# Side-chain replacements in a nanobody against an Elizabethkingia cytochrome c domain protein

The target was the Cytochrome C Planctomycete-type domain-containing protein from Elizabethkingia anophelis.

Target sequence: MFIFCISCESRTYDEISEEVSMEERISYVNHIQPIIEQSCIGCHSNGGPAASRPLTNYREVSSRIDRIIDLINRPVGDPQRMPPRSSLSPSQIELFSRWRLNNLAEN

Starting nanobody, numbered sequentially: QVQLVQSGGGLVQAGGSLRLSCAASVRVDGLSHIGWYRQAPGKQRELVADILRSGTPLYADSGKGRFTISRDNAKNTVYLQMNRLKPEDTAVYYCHAINTGGGFGTAWGQGTQVTVSS

This is the structural model for those sequences.
């Protein structure tokens, strides 16, 4: 077991997402899919507690975008807020809105 | 059930300005999204401006620098100021909202025609 991992400067996905340029066009594959895989797919895939509402591909995510926008923006304490025990960063939430402004581009 | 009532729009010469209004039946400062789509003849409906819950405005490339979205929380109204209008801005404009102050819902306004003559 390497102690080097303890000494590594921690860099959250939030920091990486916050460096997405305002001029960059937001796509599912490049920007949204990584967030889904990190924060949502553990519950929203086969074997998870939300497997009946899967978020495993472009069609599933894009068809649910209005509901996703609703639930990720709920205040802390709302039982419907997603993710249930954590939060997406403001910059991650903004990427979903920017994706809508790029017509939900897949690529 | 959220209701969105639109006003404004009409016919304007190229280079002119219009201001669209969207009055909501719920508080606009609690919405996850309230913004403006447009649909030109033969085209798909597209989001052109969005105002985040934080108040941060976002714009599609088609309206950057010409369109300004704003909200008036006291009047529960969102505005789209459109300046330097071009014939390609001709479309039906729809107000759209997501999440209604603790309730669930999405809603569309009734649509407002904007026609920009050359």
């Amino acid at each position: 077991m390497f102690i080097f991992c303890i000494s590594c400067e921690s860099r959250t996905y939030d920091e990486i997402s916050e460096e997405v340029s305002m001029e960059e066009r937001i796509s599912y594959v490049n920007h949204i899919q990584p967030i889904i895989e990190q924060s949502c797919i553990g519950c929203h895939s086969n074997g998870g507690p939300a497997a009946s509402r899967p978020l495993t591909n472009y069609r599933e995510v894009s068809s649910r975008i209005d509901r996703i926008i609703d639930l990720i923006n709920r205040p802390v304490g709302d039982p419907q807020r997603m993710p249930p025990r954590s939060s997406l960063s403001p910059s991650q939430i903004e990427l979903f809105s920017r994706w809508r402004l790029n017509n939900l581009a897949e690529n | 059930q959220v209701q969105l009532v639109q006003s404004g729009g009409g016919l304007v010469q190229a280079g002119g300005s219009l201001r669209l209004s969207c009055a909501a039946s719920v508080r606009v400062d609690g919405l996850s999204h309230i913004g403006w789509y447009r649909q030109a003849p033969g085209k798909q409906r597209e989001l052109v401006a969005d105002i985040l819950r934080s108040g941060t405005p976002l714009y599609a490339d088609s309206g950057k620098g010409r369109f300004t979205i704003s909200r008036d929380n006291a009047k529960n109204t969102v505005y789209l100021q459109m300046n330097r209008l071009k014939p390609e801005d001709t479309a039906v404009y729809y107000c759209h909202a997501i999440n209604t102050g603790g309730g669930f819902g999405t809603a569309w306004g009734q649509g407002t025609q904007v026609t920009v003559s050359s």

All structures and effects on binding were computed, and none was measured.

## 1. R53S, N99L, T106E

In the starting binder, Arg53 hydrogen-bonded to the backbone of target Asn73, Asn99 grazed target Asp70 and Arg74, and Thr106 rested on target Asp66. All told, this mutant was predicted to bind far more weakly. It had no reliable pose to inspect, but Glu106 may have been repelled by Asp66.

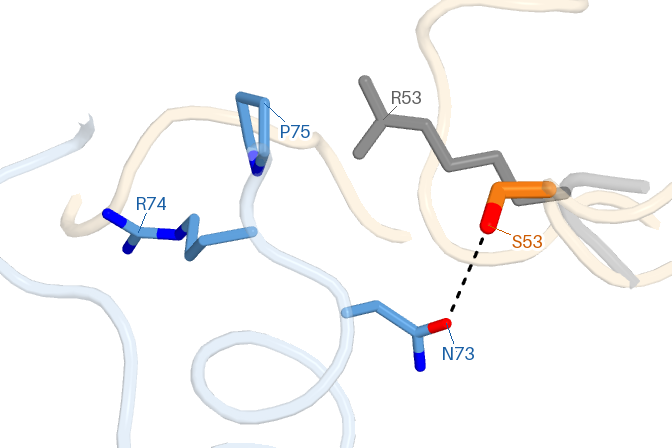
R53S near target Asn73, Arg74 and Pro75, with the old side chain gray, the new one orange and target residues blue. Here and below, any dashes link polar atoms that lie close in one sampled model; some don't hold up in repeat predictions, and the text doesn't count them.

## 2. R53Y, I98E

These replacements removed the binder's Arg53, with its bond to target Asn73, and Ile98, which lay against target Asp66, Ile69 and Asp70. Per the model, affinity probably fell sharply, and no convincing complex emerged. A carboxylate between two aspartates was a likely liability, though the tyrosine could also have contributed.

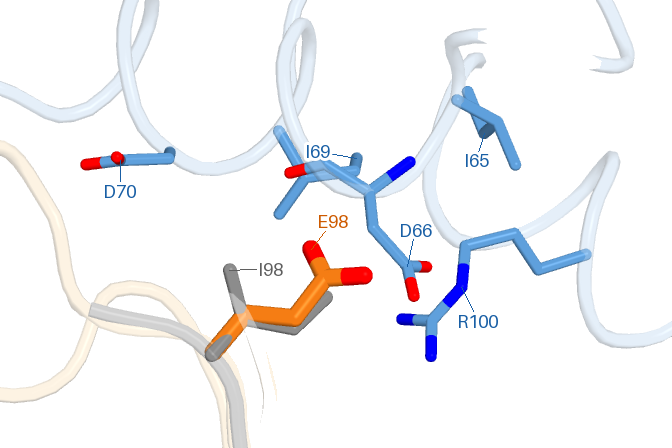
I98E laid onto the earlier pose, near target Asp66, Ile69 and Asp70.

## 3. S32A, N99L, G103P

Binder Ser32 sat against target Ile69 and Asn73, Asn99 brushed target Asp70 and Arg74, and Gly103 had no steady partner. The predicted consequence was improved binding, and this became the best design so far.

Ala32 kept the serine's contacts, while Leu99 only skimmed Asp70 and Pro103 only skimmed Arg74. The gains appeared at unchanged CDR3 residues: Thr100 now hydrogen-bonded to the side chain and backbone of target Asp70, and the Gly102 backbone to target Arg74. Proline restricts backbone motion and may have helped set the loop, but none of the three replacements was tested alone.

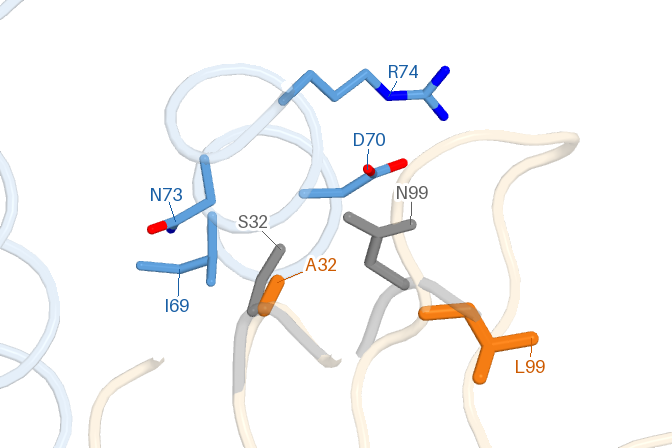
S32A and N99L beside target Ile69, Asp70, Asn73 and Arg74.

## 4. D50E, G102S

The binder's Asp50 formed a salt bridge with target Arg100, and Gly102 made its backbone bond to target Arg74. The mutant was expected to be far less able to bind than the best design so far.

Glu50 kept the bridge, but Ser102 merely grazed target Arg74 and Gln80, and binder Thr100 lost its bond to the Asp70 backbone. This suggested a disturbed CDR3, since glycine permits backbone angles that other residues resist. A cost from the longer glutamate remained possible.

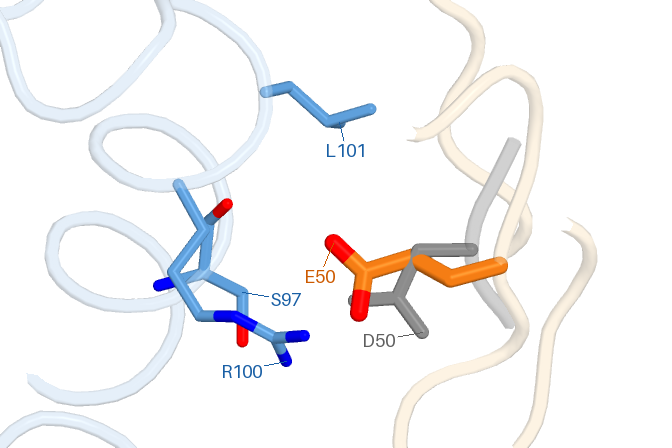
D50E with target Ser97, Arg100 and Leu101.

## 5. R53Y, G101Q

Binder Arg53 still bonded to the backbone of target Asn73, and Gly101 lay loosely by target Asp70, Arg74 and Asp78. Overall, the mutant bound much more weakly in the prediction, with no dependable pose. A rigid ring may have been a poor substitute for arginine's flexible reach, or glutamine may have crowded the loop.

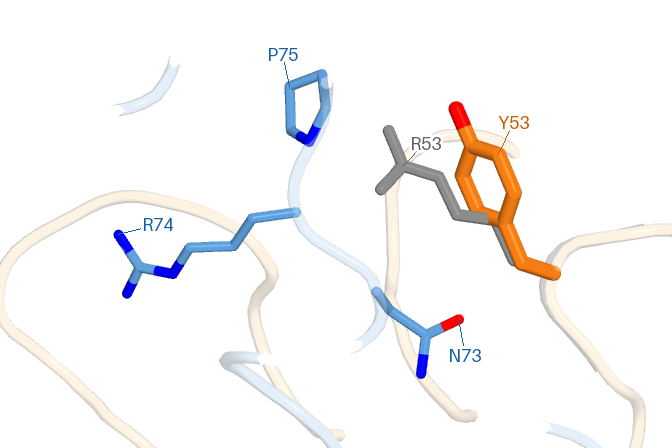
R53Y laid onto the earlier pose, near target Asn73, Arg74 and Pro75.

## 6. L52G, I98Q, F104L

Three hydrophobic binder residues changed: Leu52 on target Glu94, Ile98 on target Asp66, Ile69 and Asp70, and Phe104 on target Asp66, Arg67 and Asp70. According to the model, affinity dropped steeply, and the binder could not be placed with confidence. Lost packing was a plausible cause, because even charged side chains offer carbon stems for nonpolar groups to rest on.

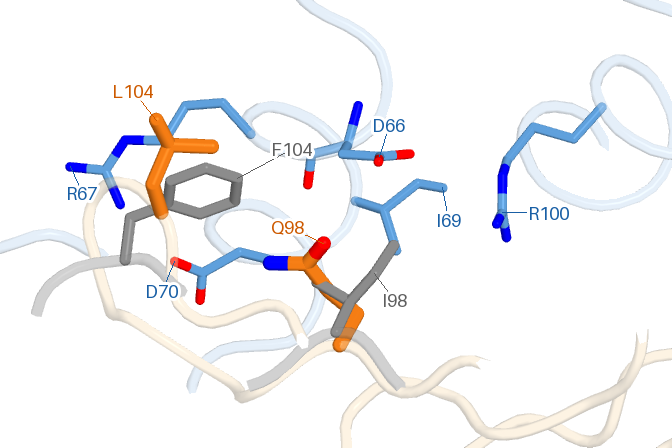
I98Q and F104L laid onto the earlier pose, near target Asp66, Arg67, Ile69 and Asp70.

## 7. L58Y, T100Q

Binder Leu58 nestled among target Glu94, Ser97, Arg98 and Leu101, while Thr100 hydrogen-bonded to target Asp70. The computed result was much worse binding and an uncertain pose. Both new side chains were larger, so tyrosine may have overfilled its site and glutamine overshot Asp70.

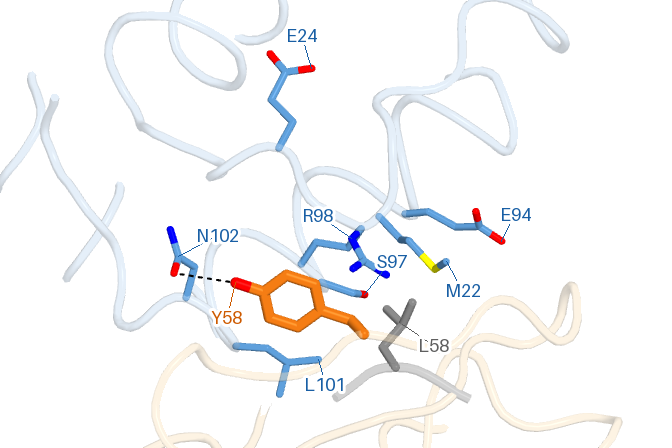
L58Y among target Glu94, Ser97, Arg98 and Leu101.

## 8. L52F, Y59R, G102L

In the binder, Leu52 touched target Glu94, Tyr59 grazed target Leu101, and Gly102 bonded to target Arg74. These replacements were predicted to leave it less able to bind.

The pose shifted. Phe52 reached Ser97 as well as Glu94, Arg59 brushed target Met22, and Leu102 had no steady contact. Binder His33 left target Arg100 for Ser97 and Leu101, and Ala32 came off target Ile69. The new contacts apparently did not repay those lost.

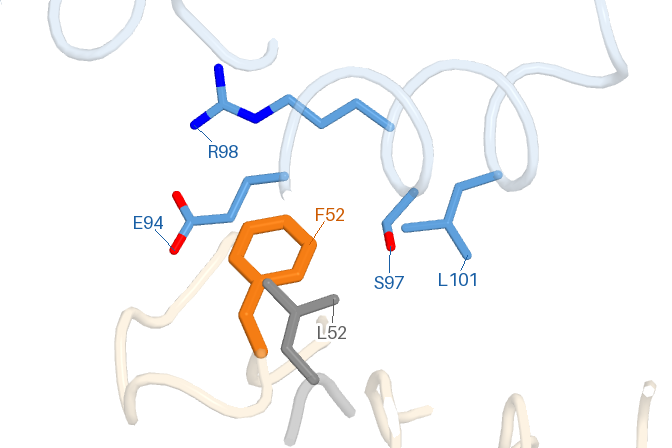
L52F with target Glu94, Ser97, Arg98 and Leu101.

## 9. H33T, R53K

Binder His33 lay against target Arg100 and hydrogen-bonded to it, and Arg53 bonded to the backbone of target Asn73. Taken together, the replacements gave stronger predicted binding. They joined S32A, N99L and G103P in the best design so far.

Surprisingly, both hydrogen bonds disappeared. Thr33 only skimmed target Ile69, Ser97 and Arg100, and Lys53 only skimmed Asn73. Elsewhere, binder Leu52 gained packing on Ser97, and Thr106 on target Asp66. The smaller threonine may have let the surfaces settle together, though the contacts did not clearly explain the gain.

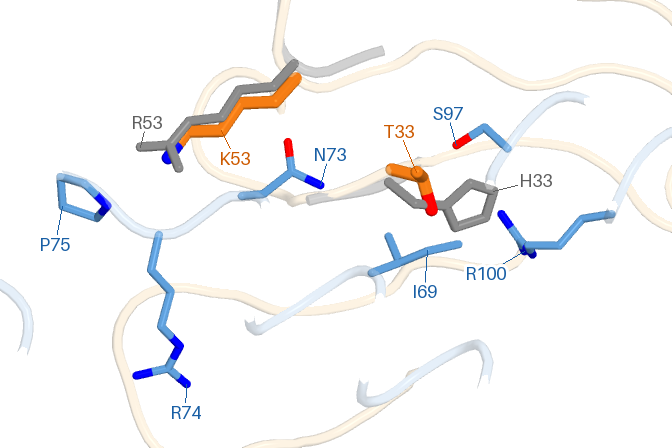
H33T and R53K with target Ile69, Asn73, Ser97 and Arg100.

## 10. A32R, L52F

Binder Ala32 now rested on target Asn73, and Leu52 on target Glu94 and Ser97. The model indicated far lower affinity and found no trustworthy pose. Arginine probably needed more room than the alanine site offered, and the phenylalanine may have added to the crowding.

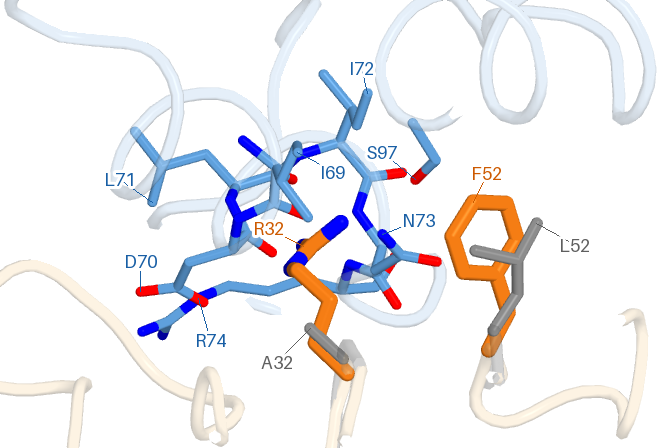
A32R and L52F laid onto the earlier pose, near target Ile69, Asn73 and Ser97.

## 11. T33A, G102K

The binder's Thr33 lightly touched target Ile69, Ser97 and Arg100, and Gly102 held target Arg74 through its backbone. Here the predicted effect was much poorer binding.

Ala33 grazed only Arg100, and Lys102 found no steady partner. Binder Lys53 gained a bond to the backbone of target Asn73, evidently too little to compensate. As with serine and leucine, a side chain at 102 coincided with losing the Arg74 bond.

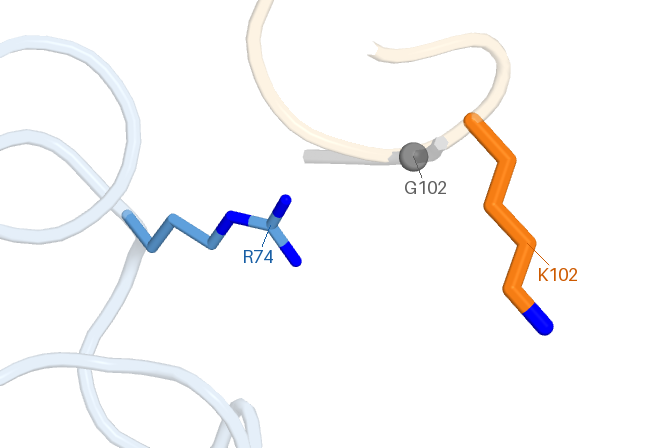
G102K near target Arg74.

## 12. T100S, F104Y

Binder Thr100 packed against target Asp70 and bonded to its side chain and backbone, while Phe104 covered target Asp66, Arg67 and Asp70. The mutant was expected to be about as able to bind as the best design so far, and was not carried forward.

Ser100 kept just the backbone bond, Tyr104 only brushed Arg67 and Asp70, and binder Lys53 bonded to the backbone of target Asn73. Keeping a small hydroxyl residue and an aromatic ring may have been sufficient.

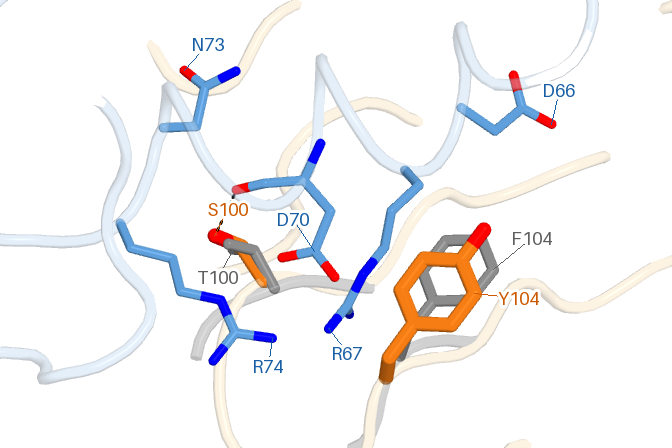
T100S and F104Y with target Asp66, Arg67 and Asp70.

## 13. I98M, T106N

Binder Ile98 sat on target Asp66, Ile69 and Asp70, and Thr106 also leaned on Asp66. On balance, the modelled mutant bound far more weakly and lacked a credible pose. Both original residues branch at the beta carbon, and that compact shape may have suited this helix.

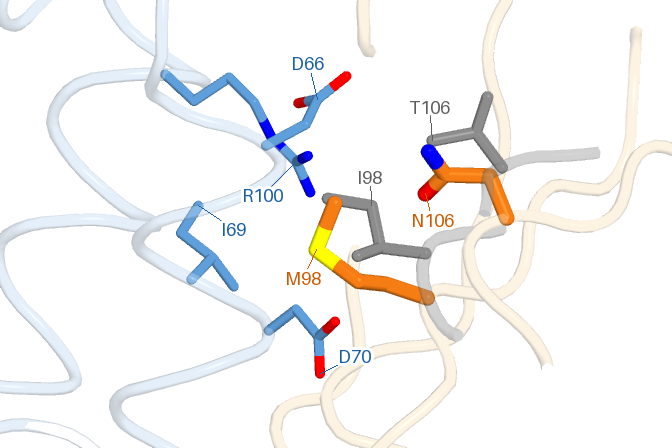
I98M and T106N with target Asp66, Ile69 and Asp70.

## 14. L52F, I98L, T106R

Binder Leu52 contacted target Glu94 and Ser97, Ile98 contacted target Asp66, Ile69 and Asp70, and Thr106 met Asp66. Per the model, these replacements greatly lowered affinity, leaving the pose unresolved. Leucine preserved hydrophobicity and arginine offered a charge opposite to Asp66, so shape may have been the obstacle at any of the three sites.

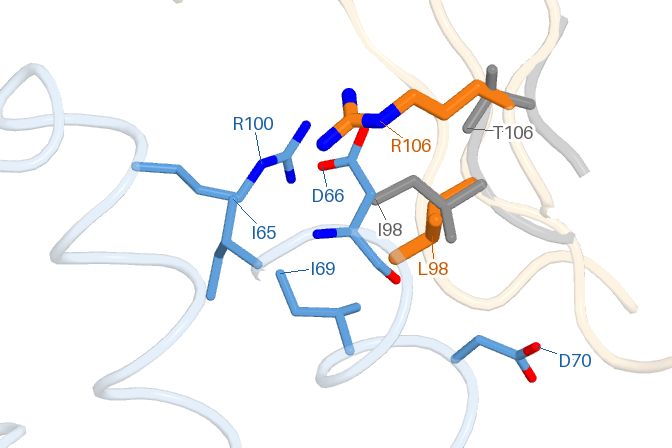
I98L and T106R laid onto the earlier pose, near target Asp66, Ile69 and Asp70.

## 15. T33W, D50W, F104K

Binder Thr33 grazed target Ile69, Ser97 and Arg100, Asp50 paired with that arginine, and Phe104 lay over target Asp66, Arg67 and Asp70. Predicted binding worsened greatly, with no reliable placement. The tryptophans removed Arg100's charge partner and probably crowded it, while lysine gave up the aromatic surface.

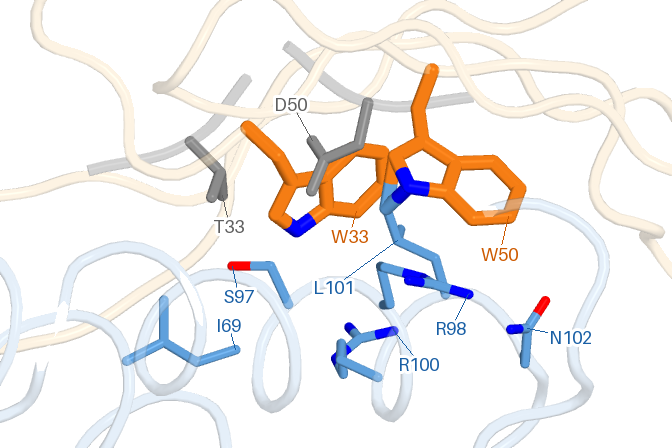
D50W and T33W around target Ile69, Ser97, Arg100 and Leu101.

## 16. D50S, Y59F, G101L

The binder's Asp50 bridged to target Arg100, Tyr59 brushed target Leu101, and Gly101 sat loosely near target Asp70, Arg74 and Asp78. In the prediction, the mutant was much less able to bind.

It adopted a different pose. Ser50 and Phe59 only grazed target Leu101, and the binder's new leucine had no steady contact. Losing the salt bridge may have freed the binder to move, though the altered loop could also have been responsible.

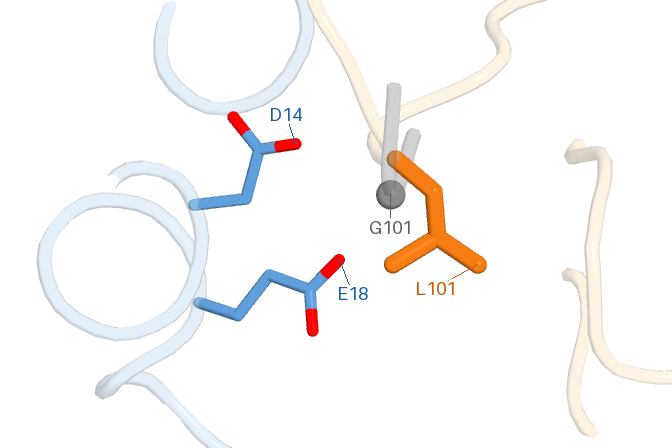
G101L with the old binder laid onto the new pose, showing target Asp14 and Glu18.

## 17. D50N, L52P, G102N

Binder Asp50 paired with target Arg100, Leu52 rested on target Glu94 and Ser97, and Gly102 bonded to target Arg74. All told, computed binding was far weaker, and no clear pose was found. Asparagine at 50 kept the size without the charge, proline could have distorted CDR2, and the glycine was lost again, so any of them might have been the cause.

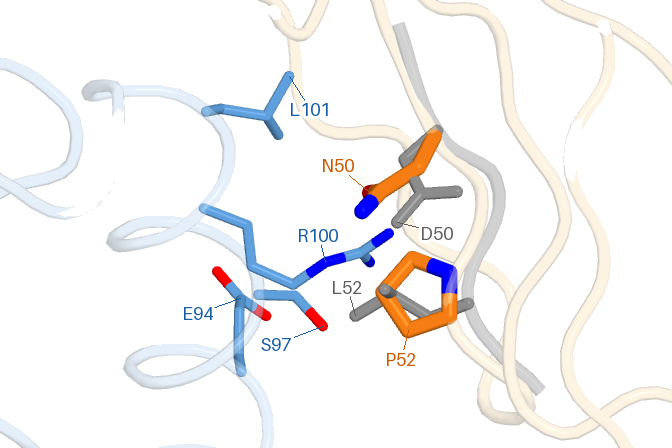
D50N and L52P laid onto the earlier pose, near target Glu94, Ser97 and Arg100.

## 18. A32I, T56N

Binder Ala32 touched target Asn73, and Thr56 skimmed target Glu94. The model pointed to a large loss of affinity.

Asn56 still just skimmed Glu94, while Ile32 reached target Ile69, Asp70 and Asn73. The pose shifted, costing binder Thr100 its bonds to Asp70 and Leu58 its contact with target Arg98. Isoleucine probably acted as a wedge, gaining local contact at the expense of the wider fit.

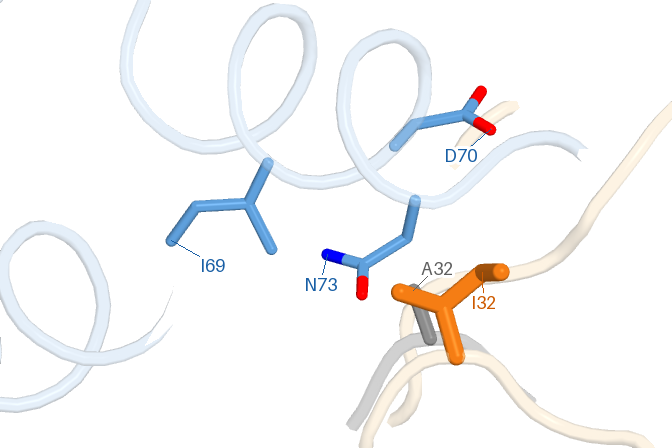
A32I against target Ile69, Asp70 and Asn73.

## 19. L58F, L99G, T100L

Binder Leu58 fitted among target Glu94, Ser97, Arg98 and Leu101, Leu99 grazed target Asp70, and Thr100 hydrogen-bonded to that aspartate. The predicted consequence was far worse binding, without a dependable pose. Leucine at 100 lacked the hydroxyl, a ring at 58 may again have been too bulky, and glycine may have loosened CDR3.

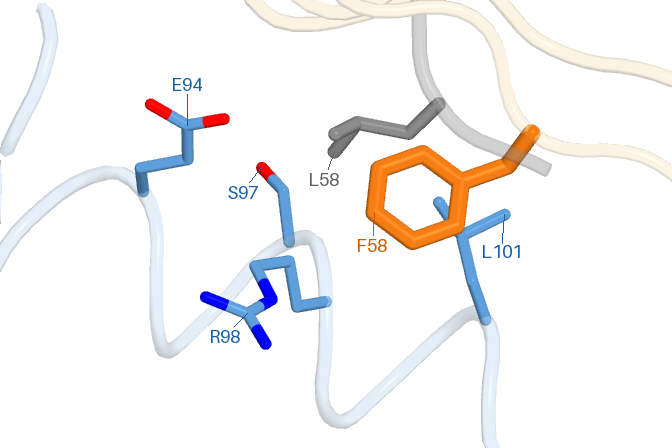
L58F among target Glu94, Ser97, Arg98 and Leu101.

## What the predictions favored for this target

The best design overall was mutant 9, carrying S32A, H33T, R53K, N99L and G103P. It had a confidently modelled interface and was predicted to bind far better than the start.

Final sequence: QVQLVQSGGGLVQAGGSLRLSCAASVRVDGLATIGWYRQAPGKQRELVADILKSGTPLYADSGKGRFTISRDNAKNTVYLQMNRLKPEDTAVYYCHAILTGGPFGTAWGQGTQVTVSS

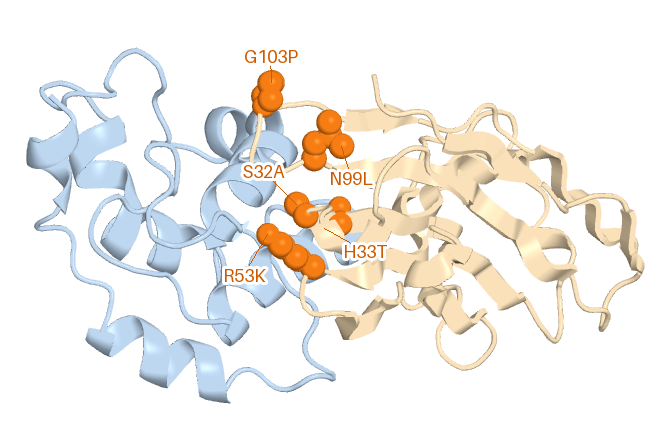
The final complex, with the target pale blue, the binder pale orange and side chains that differ from the start as orange spheres.

Most of the interface lay on two helical stretches of the target. Along Asp66 to Asn73, the predictions favored a small binder residue at 32, isoleucine at 98, a small hydroxyl side chain at 100, an aromatic ring at 104 and threonine at 106. Glycine at 102 supplied a backbone bond to target Arg74.

Along target Glu94 to Leu101, they favored binder Asp50 opposite Arg100, leucines at 52 and 58, and a modest threonine at 33. The framework also took part, although these residues were never varied: Tyr37 hydrogen-bonded to target Arg100, Leu47 covered target Arg100 and Leu101, and Asp61 formed a salt bridge with target Arg25.

Mutants fared worse in the predictions when they added bulk at binder positions 32, 52 or 58, replaced Asp50 or Ile98, or put side chains on Gly101 or Gly102. Because replacements always came in groups, these were patterns and not isolated effects. Overall, the model favored compact side chains that preserved the Arg100 salt bridge and let CDR3 lie against target Asp70 and Arg74.